# Antibody Fv variants against acylphosphatase

The surface of acylphosphatase covered by this antibody Fv consisted of two helical stretches and nearby loops, where charged side chains lay among hydrophobic ones. All structures and outcomes here were computed, and none was checked by experiment.

Target sequence: MRRAHVKIYGKVQGVWFRAHTKEMADKLGIKGWVRNVPDGSVEAVFEGDDEAVEEIIKWCHHGPPLARVDKVEVSYGKPKGEKDFRIIY

Starting design: VH: QVQLVQSGAEVKKPGASVKVSCKASGYTSKFYAINWMRQAPGQGLEWMGWILAKNGRTKYADKFQGRVTFTLDTSISTAYMELSRLRSDDTAVYYCARAEFVTSLPEYWGQGTLVTVSS VL: DVVMTQSPLSLPVTLGQPASISCRSSQSLDEPGVSGQLHWYLQKPGQSPQLLIYKTSNRFSGVPDRFSGSGSGTDFTLKISRVEAEDVGVYYCMQQSPTTATFGQGTKLEIK

Backbone model:
Amino acid sequence: MRRAHVKIYGKVQGVWFRAHTKEMADKLGIKGWVRNVPDGSVEAVFEGDDEAVEEIIKWCHHGPPLARVDKVEVSYGKPKGEKDFRIIY
Amino acid sequence: QVQLVQSGAEVKKPGASVKVSCKASGYTSKFYAINWMRQAPGQGLEWMGWILAKNGRTKYADKFQGRVTFTLDTSISTAYMELSRLRSDDTAVYYCARAEFVTSLPEYWGQGTLVTVSS
Amino acid sequence: DVVMTQSPLSLPVTLGQPASISCRSSQSLDEPGVSGQLHWYLQKPGQSPQLLIYKTSNRFSGVPDRFSGSGSGTDFTLKISRVEAEDVGVYYCMQQSPTTATFGQGTKLEIK
Repeated sequence: MRRAHVKIYGKVQGVWFRAHTKEMADKLGIKGWVRNVPDGSVEAVFEGDDEAVEEIIKWCHHGPPLARVDKVEVSYGKPKGEKDFRIIY
Repeated sequence: QVQLVQSGAEVKKPGASVKVSCKASGYTSKFYAINWMRQAPGQGLEWMGWILAKNGRTKYADKFQGRVTFTLDTSISTAYMELSRLRSDDTAVYYCARAEFVTSLPEYWGQGTLVTVSS
Repeated sequence: DVVMTQSPLSLPVTLGQPASISCRSSQSLDEPGVSGQLHWYLQKPGQSPQLLIYKTSNRFSGVPDRFSGSGSGTDFTLKISRVEAEDVGVYYCMQQSPTTATFGQGTKLEIK
């Protein structure tokens, strides 16, 4: 069980990033959230199985078809018991 | 290198079931989907659905919902497709293809399994 | 459901000449409810399909540079700059969303 906080930079807003992230998280059984940040980045929390969390982080470097991902910053923390995966605004 | 080897050809009567196997080798990632397709004689490719290796979640194309079941035995790296209540128009070559989670792209295909349904 | 339509369905080509195959989707692949990627496969006679072009324009490993892909939205094209005998077979476009996939009906390329 692991929790990752992720910040994704590039052409990552207005490209369906949040919706794709939710689809991928649901496929992997990952809990947490994803949002657009006013600075133009996408921010997410991924909580779940250690290997699954690392796999969705790999996906974040690719992003959805319309995205250009320039950088992904990752920091880890203690699990907080996230119950679902949701898009927050 | 990833290799997908499918079970041999099968001849079935209408109303029976068939189970096609697809064994993957040469790859160690746990995060992939096995996609299933078929191709009737002289016809195009038709997507049937997928199964995720990590958690066994499935998606079936609407046409096959209720007749097809995908399973996976990760201990022997083998996926299975079972199609029930066979009809003559289920005669086709059935393919498995592996797609990595990150790309979702079916890059590696099995050799195909001919299933013939005849009365 | 997204329907993929290929044209032409039969493509006789003189050896050494260019060929072009069209693939059109019933809905824009950029649309939020679709978010699809477009791939091209070649099935040579008696063989399994093999990947040629992924994500519209990227050649898969080992695919000759005479193959190119382009397009967006609803309209996609595969081009072969100079057709060779080994290019004979059926070409399929495939649309892939996060959860589903759809093939075009195929284009049979043959040397006339």

Numbering runs sequentially along each chain and follows no antibody scheme. Binder residues are marked heavy or light. Each variant was made from the current lead and compared with it, beginning with the starting design.

## Tyrosine in place of heavy Phe101

Tyrosine added a hydroxyl to heavy Phe101 in CDR-H3, whose contacts were unknown because the starting design could not be placed reliably on the target. The variant ranked lower. Its placement was also uncertain, so contacts offered no explanation.

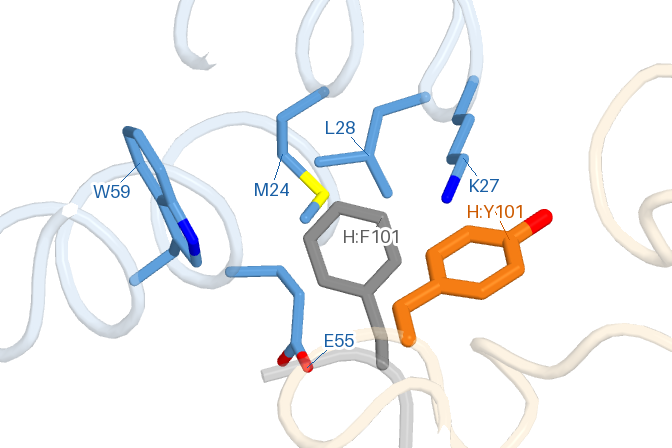
Tyrosine (orange) in place of heavy Phe101 (gray), with target Met24, Lys27, Leu28, Glu55 and Trp59 in blue. Only one of the repeated predictions is pictured each time, with dashes for its possible hydrogen bonds; some don't hold up in repeat predictions, and the text doesn't count them.

## Isoleucine in place of heavy Val102

Heavy Val102 in CDR-H3, also without known partners, was lengthened to isoleucine. The mutation was predicted to be tolerated but was not kept. No dependable pose emerged, though the similarity of these branched hydrophobic residues may explain the tie.

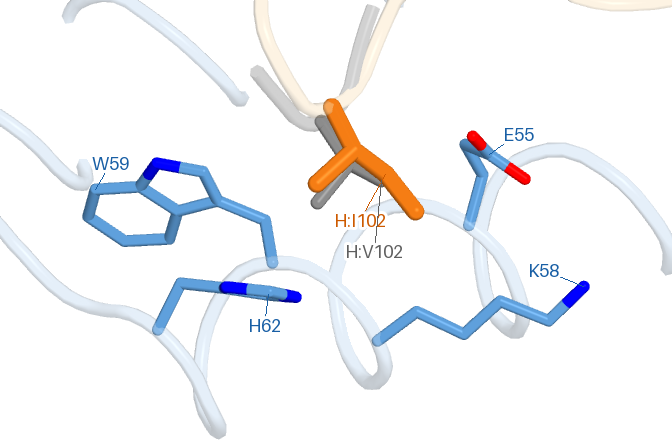
Isoleucine in place of heavy Val102, with target Glu55, Lys58, Trp59 and His62.

## Tyrosine in place of light Gly36

Tyrosine replaced light Gly36 in CDR-L1, for which no contacts could be assigned. A weaker binder was expected. The pose stayed unresolved, but the loop may have needed glycine's flexibility.

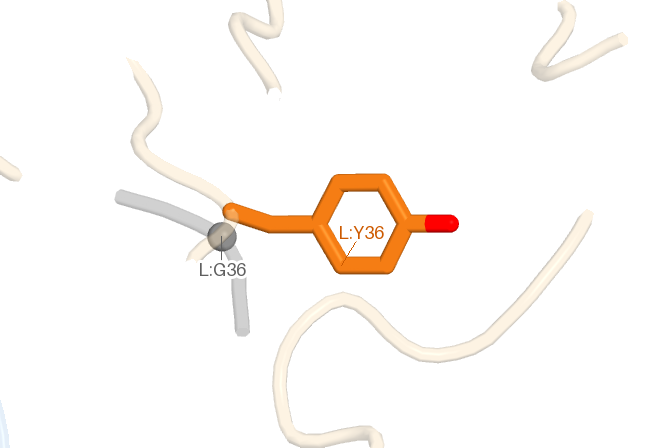
Tyrosine in place of light Gly36, with no target residue near enough to show.

## Tyrosine in place of heavy Val102

A large aromatic side chain replaced heavy Val102, whose partners remained undefined. This was predicted to be damaging. Without a trustworthy pose, excess bulk was only a possible cause.

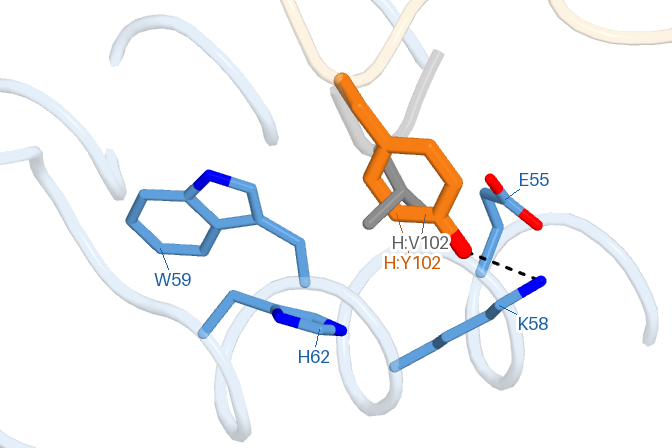
Tyrosine in place of heavy Val102, with target Glu55, Lys58, Trp59 and His62.

## Histidine in place of heavy Val102

Histidine put a polar ring at the same unplaced position. The variant ranked below the current lead. Its orientation was again unclear, and either shape or polarity could have been responsible.

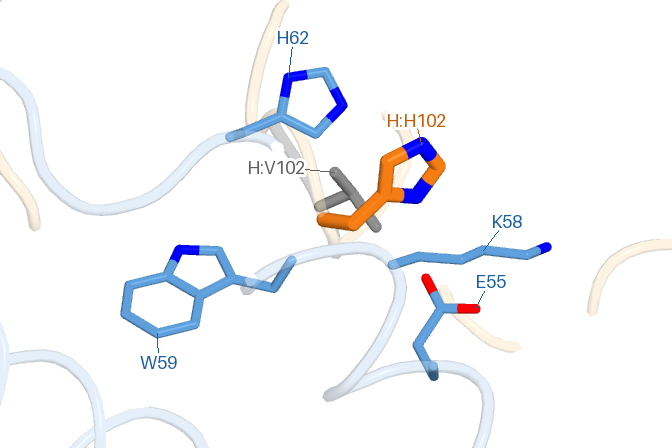
Histidine in place of heavy Val102, with target Glu55, Lys58, Trp59 and His62.

## Aspartate in place of heavy Arg57

Aspartate reversed the charge of heavy Arg57 in CDR-H2, which had no established contacts. The mutation was predicted to destabilize the complex. The model was too uncertain to show why.

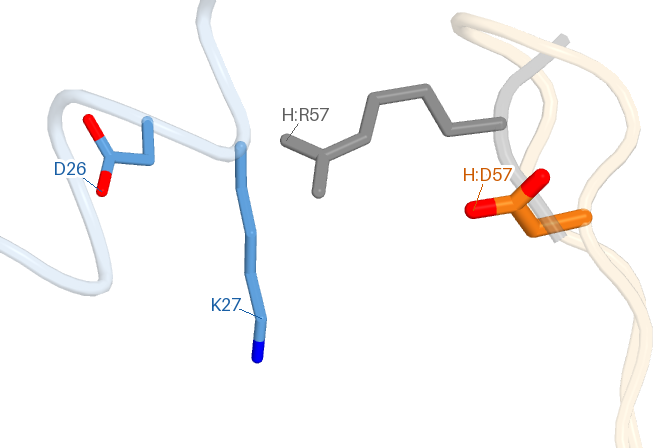
Aspartate in place of heavy Arg57, with target Asp26 and Lys27.

## Tyrosine in place of heavy Ala33

The small heavy Ala33 in CDR-H1, its contacts likewise unknown, became tyrosine. This variant ranked far higher and became the current lead. In the pose that now emerged, heavy Tyr33 hydrogen-bonded to target Lys27. Reaching this helical residue, with a polar group that alanine lacks, probably helped anchor the Fv.

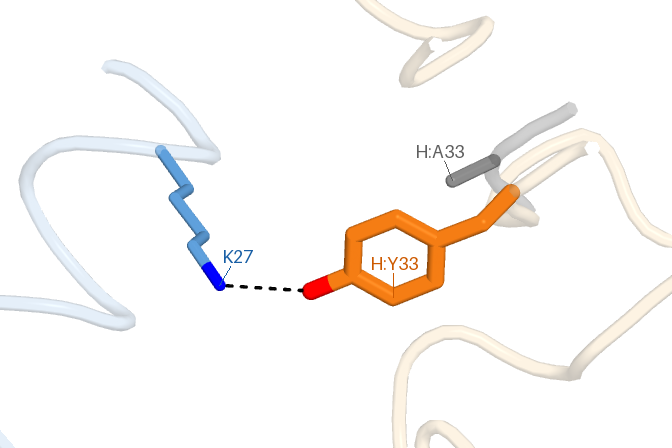
Tyrosine in place of heavy Ala33, with target Lys27.

## Leucine in place of light Asp30

Light Asp30 in CDR-L1, which rested against target Leu66, was changed to leucine. The ranking hardly moved, and aspartate stayed. Leucine touched the same residue, while heavy Val102 lost contact with target Trp59. Any benefit from the hydrophobic pairing may have been offset by that loss.

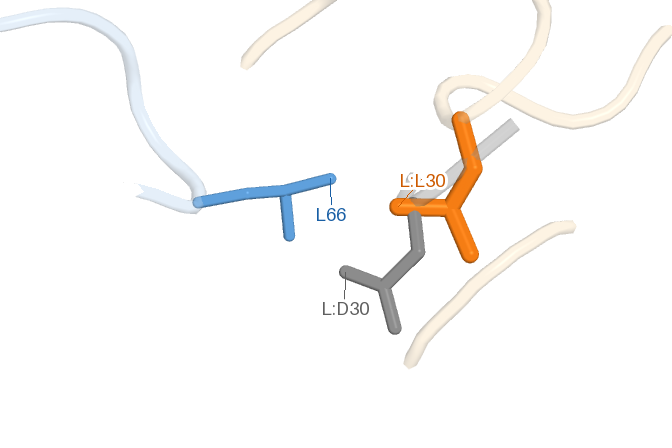
Leucine in place of light Asp30, with target Leu66.

## Tyrosine in place of light Gln37

Tyrosine replaced light Gln37 in CDR-L1, which lay against target Pro65. The mutation was predicted to be advantageous and was carried forward. Tyrosine kept the proline contact and hydrogen-bonded to the backbone of target Gly63. Aromatic rings stack well on proline, which may explain the gain. Elsewhere, heavy Lys54 gained a salt bridge to target Glu51, and heavy Arg57 packed against target Lys27 and hydrogen-bonded to the backbone of target Asp26.

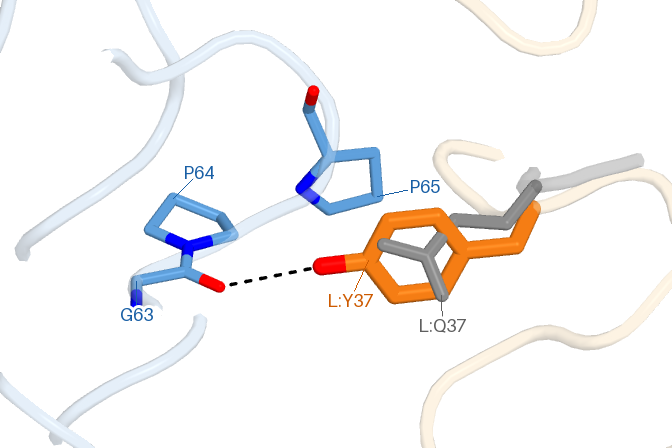
Tyrosine in place of light Gln37, with target Gly63, Pro64 and Pro65.

## Methionine in place of heavy Ser104

Heavy Ser104 in CDR-H3 had no persistent contact with the target before it became methionine. The variant ranked level with the current lead and was set aside. Methionine only grazed target Lys27, probably too lightly to matter, and a new hydrogen bond from light Ser35 to target His20 brought no evident benefit.

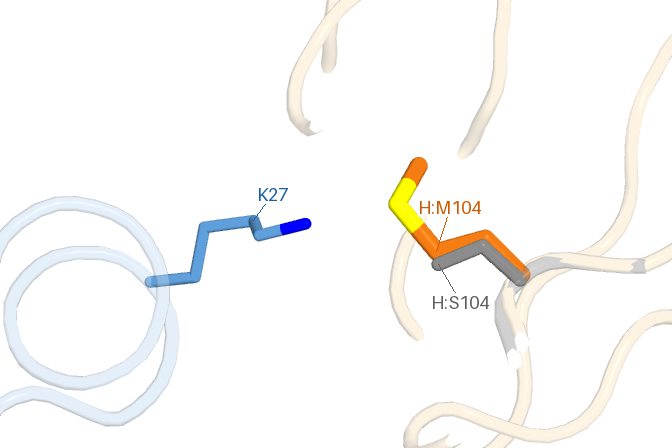
Methionine in place of heavy Ser104, with target Lys27.

## Glutamine in place of heavy Val102

Glutamine replaced heavy Val102, which now nestled against target Lys58, Trp59 and His62. The result was expected to be a weaker binder. Glutamine hydrogen-bonded to target Glu55 and to the backbone of Glu55 and Trp59, and still touched Lys58 and Trp59, but no longer His62. Light Ser35 also gained a hydrogen bond to target His20. The new bonds apparently did not repay the cost of putting a polar amide where a hydrophobic group had fitted.

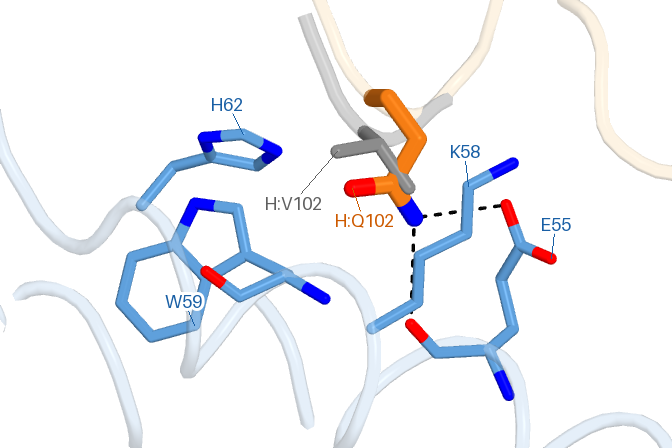
Glutamine in place of heavy Val102, with target Glu55, Lys58, Trp59 and His62.

## Tyrosine in place of heavy Trp50

Heavy Trp50 in CDR-H2, which leaned on target Lys27, was exchanged for tyrosine. The mutation was predicted to be tolerated, and the current lead stood. The smaller ring only brushed the lysine, and heavy Lys54 lost its salt bridge to target Glu51, suggesting that neither interaction was decisive.

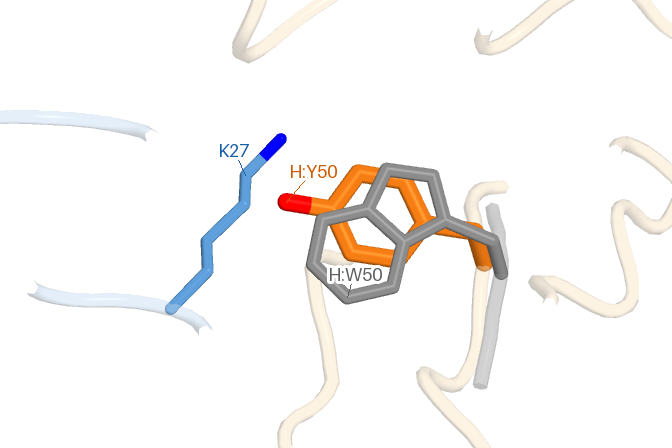
Tyrosine in place of heavy Trp50, with target Lys27.

## Aspartate in place of light Tyr37

Aspartate replaced light Tyr37, which touched target Pro65 and hydrogen-bonded to the backbone of target Gly63. This variant ranked lower. Aspartate still reached the proline but lost the bond. A short, charged side chain was probably a poor substitute for a ring against this nonpolar loop.

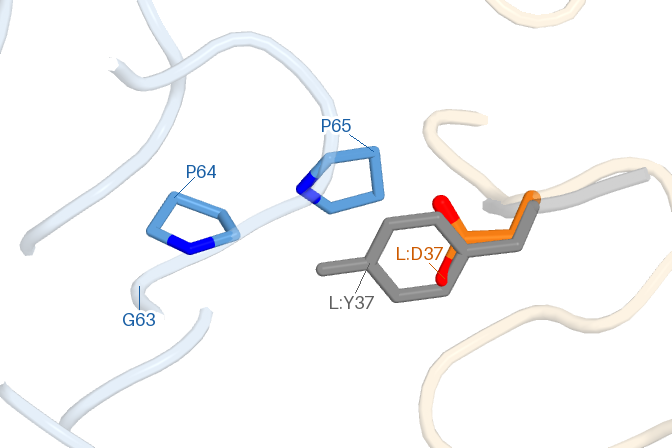
Aspartate in place of light Tyr37, with target Gly63, Pro64 and Pro65.

## Tyrosine in place of heavy Lys54

Heavy Lys54 in CDR-H2, which formed salt bridges with target Asp49 and Glu51, became tyrosine. The mutation was predicted to stabilize the complex greatly and joined the current lead. Tyrosine packed against target Leu28 and Ala52 and hydrogen-bonded to Asp49, while heavy Arg57 gained a hydrogen bond to the backbone of target Lys27. Covering hydrophobic surface on both helices was likely worth more than the salt bridges, which water tends to weaken.

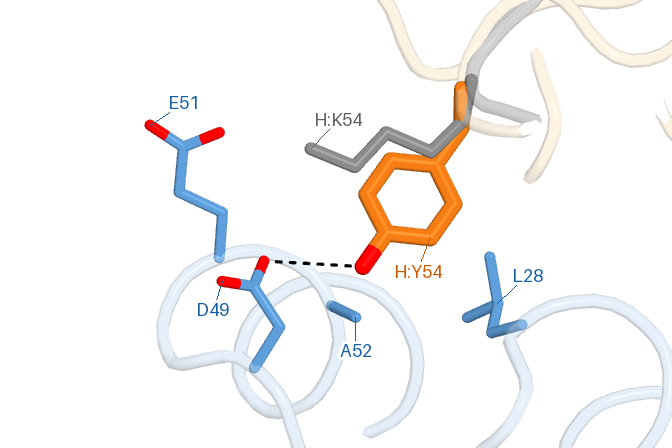
Tyrosine in place of heavy Lys54, with target Leu28, Asp49, Glu51 and Ala52.

## Phenylalanine in place of light Tyr37

Phenylalanine removed the hydroxyl from light Tyr37, the partner of target Gly63 and Pro65. The ranking was essentially unchanged, and tyrosine was retained. The ring still lay on the proline without the backbone hydrogen bond, implying that aromatic packing supplied most of this position's value.

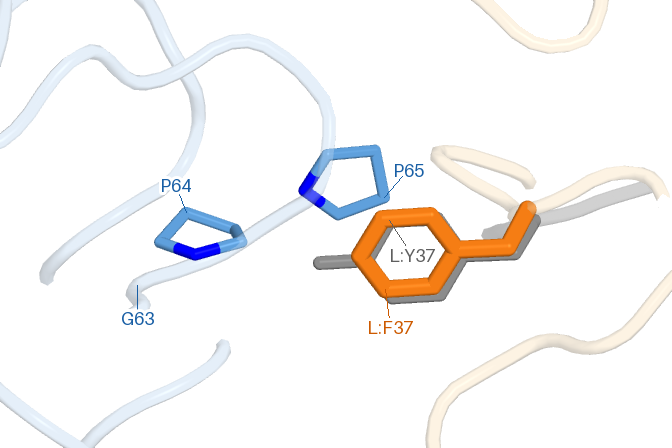
Phenylalanine in place of light Tyr37, with target Gly63, Pro64 and Pro65.

## Isoleucine in place of light Pro98

Isoleucine replaced light Pro98 in CDR-L3, which touched target His20 and Glu23 and hydrogen-bonded through its own backbone to target Lys27. Predicted to be neutral, the mutation was not adopted. Isoleucine preserved those contacts and reached target Met24, but the backbone of light Asp30 lost its hydrogen bond to target Trp16. Gain and loss may have cancelled.

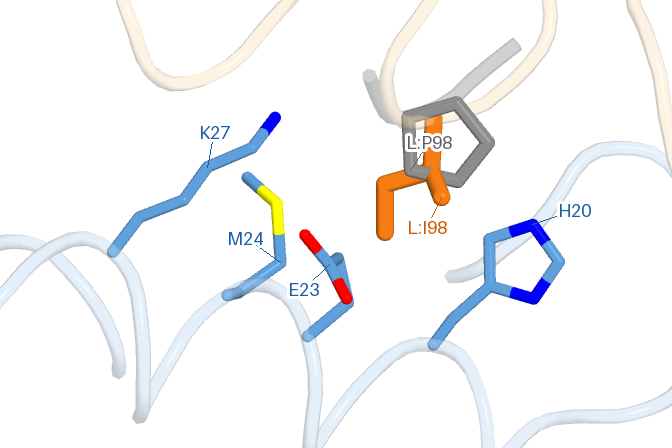
Isoleucine in place of light Pro98, with target His20, Glu23, Met24 and Lys27.

## Threonine in place of heavy Val102

Threonine put a hydroxyl in place of one methyl of heavy Val102, which contacted target Lys58, Trp59 and His62. This was predicted to be damaging. Threonine kept Lys58 and Trp59 but lost His62, and heavy Arg57 lost its bond to the backbone of target Lys27. With shape nearly preserved, polarity was the likely cause.

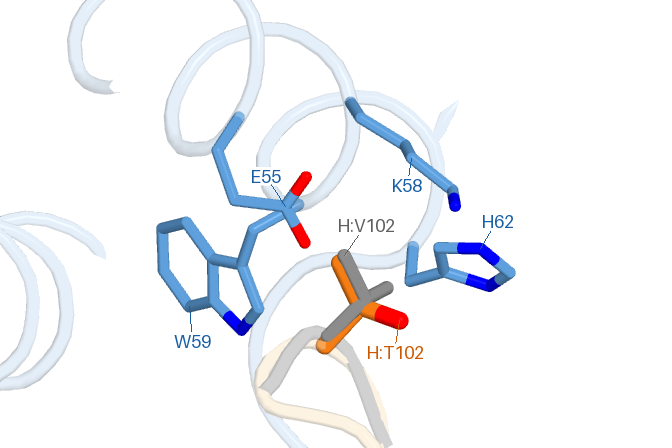
Threonine in place of heavy Val102, with target Glu55, Lys58, Trp59 and His62.

## Valine in place of heavy Leu52

Heavy Leu52 in CDR-H2, which sat against target Lys27, was shortened to valine. The variant ranked far lower. Valine still touched the lysine, but heavy Tyr33 lost both its hydrogen bond and its packing there, and heavy Tyr54 parted from target Leu28. Leucine therefore seemed to hold both tyrosines in position.

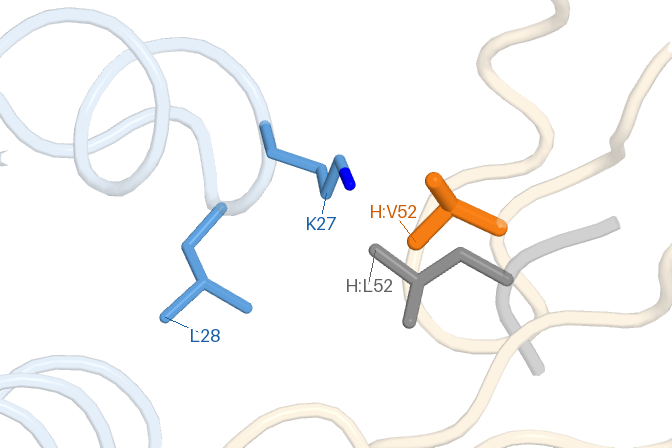
Valine in place of heavy Leu52, with target Lys27 and Leu28.

## The final design

The best design carried tyrosine in place of heavy Ala33, light Gln37 and heavy Lys54. It ranked far higher than the start, and its interface was predicted with confidence.

Final sequence: VH: QVQLVQSGAEVKKPGASVKVSCKASGYTSKFYYINWMRQAPGQGLEWMGWILAYNGRTKYADKFQGRVTFTLDTSISTAYMELSRLRSDDTAVYYCARAEFVTSLPEYWGQGTLVTVSS VL: DVVMTQSPLSLPVTLGQPASISCRSSQSLDEPGVSGYLHWYLQKPGQSPQLLIYKTSNRFSGVPDRFSGSGSGTDFTLKISRVEAEDVGVYYCMQQSPTTATFGQGTKLEIK

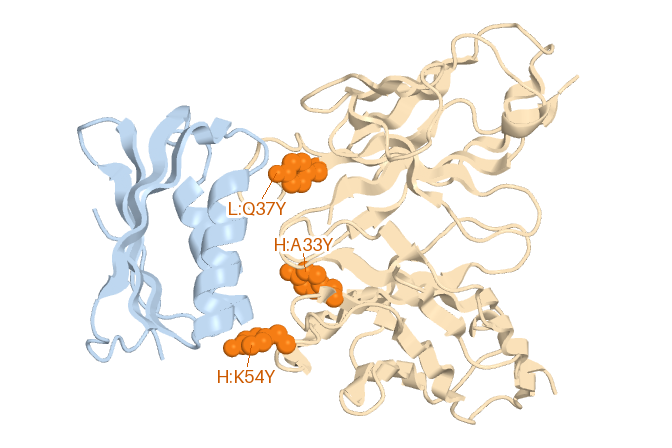
The final complex, with the target pale blue, the binder pale orange and the side chains that differ from the start as orange spheres.

## What the predictions favored

The predictions favored surrounding target Lys27 with heavy Tyr33, Trp50, Leu52 and Phe101, supported by hydrogen bonds from heavy Asn55, heavy Arg57 and the backbone of light Pro98. Tyrosine far outranked alanine at heavy 33, as leucine did valine at heavy 52, whereas heavy 50 accepted either tryptophan or tyrosine.

Around that center, they favored tyrosine at heavy 54, joining heavy Phe31 over target Leu28 and Ala52, and an aromatic ring at light 37 against target Pro65. Heavy 102, beside target Trp59, called for a compact hydrophobic residue such as valine.

The mutations to avoid, by these predictions, were shortening heavy Leu52, making heavy 102 polar and putting aspartate at light 37. Aromatic rings at heavy 102, tyrosine at heavy 101 or light 36, and aspartate at heavy 57 also ranked lower, though without a reliable pose. Overall, close nonpolar packing appeared to be a better guide than added hydrogen bonds or salt bridges alone.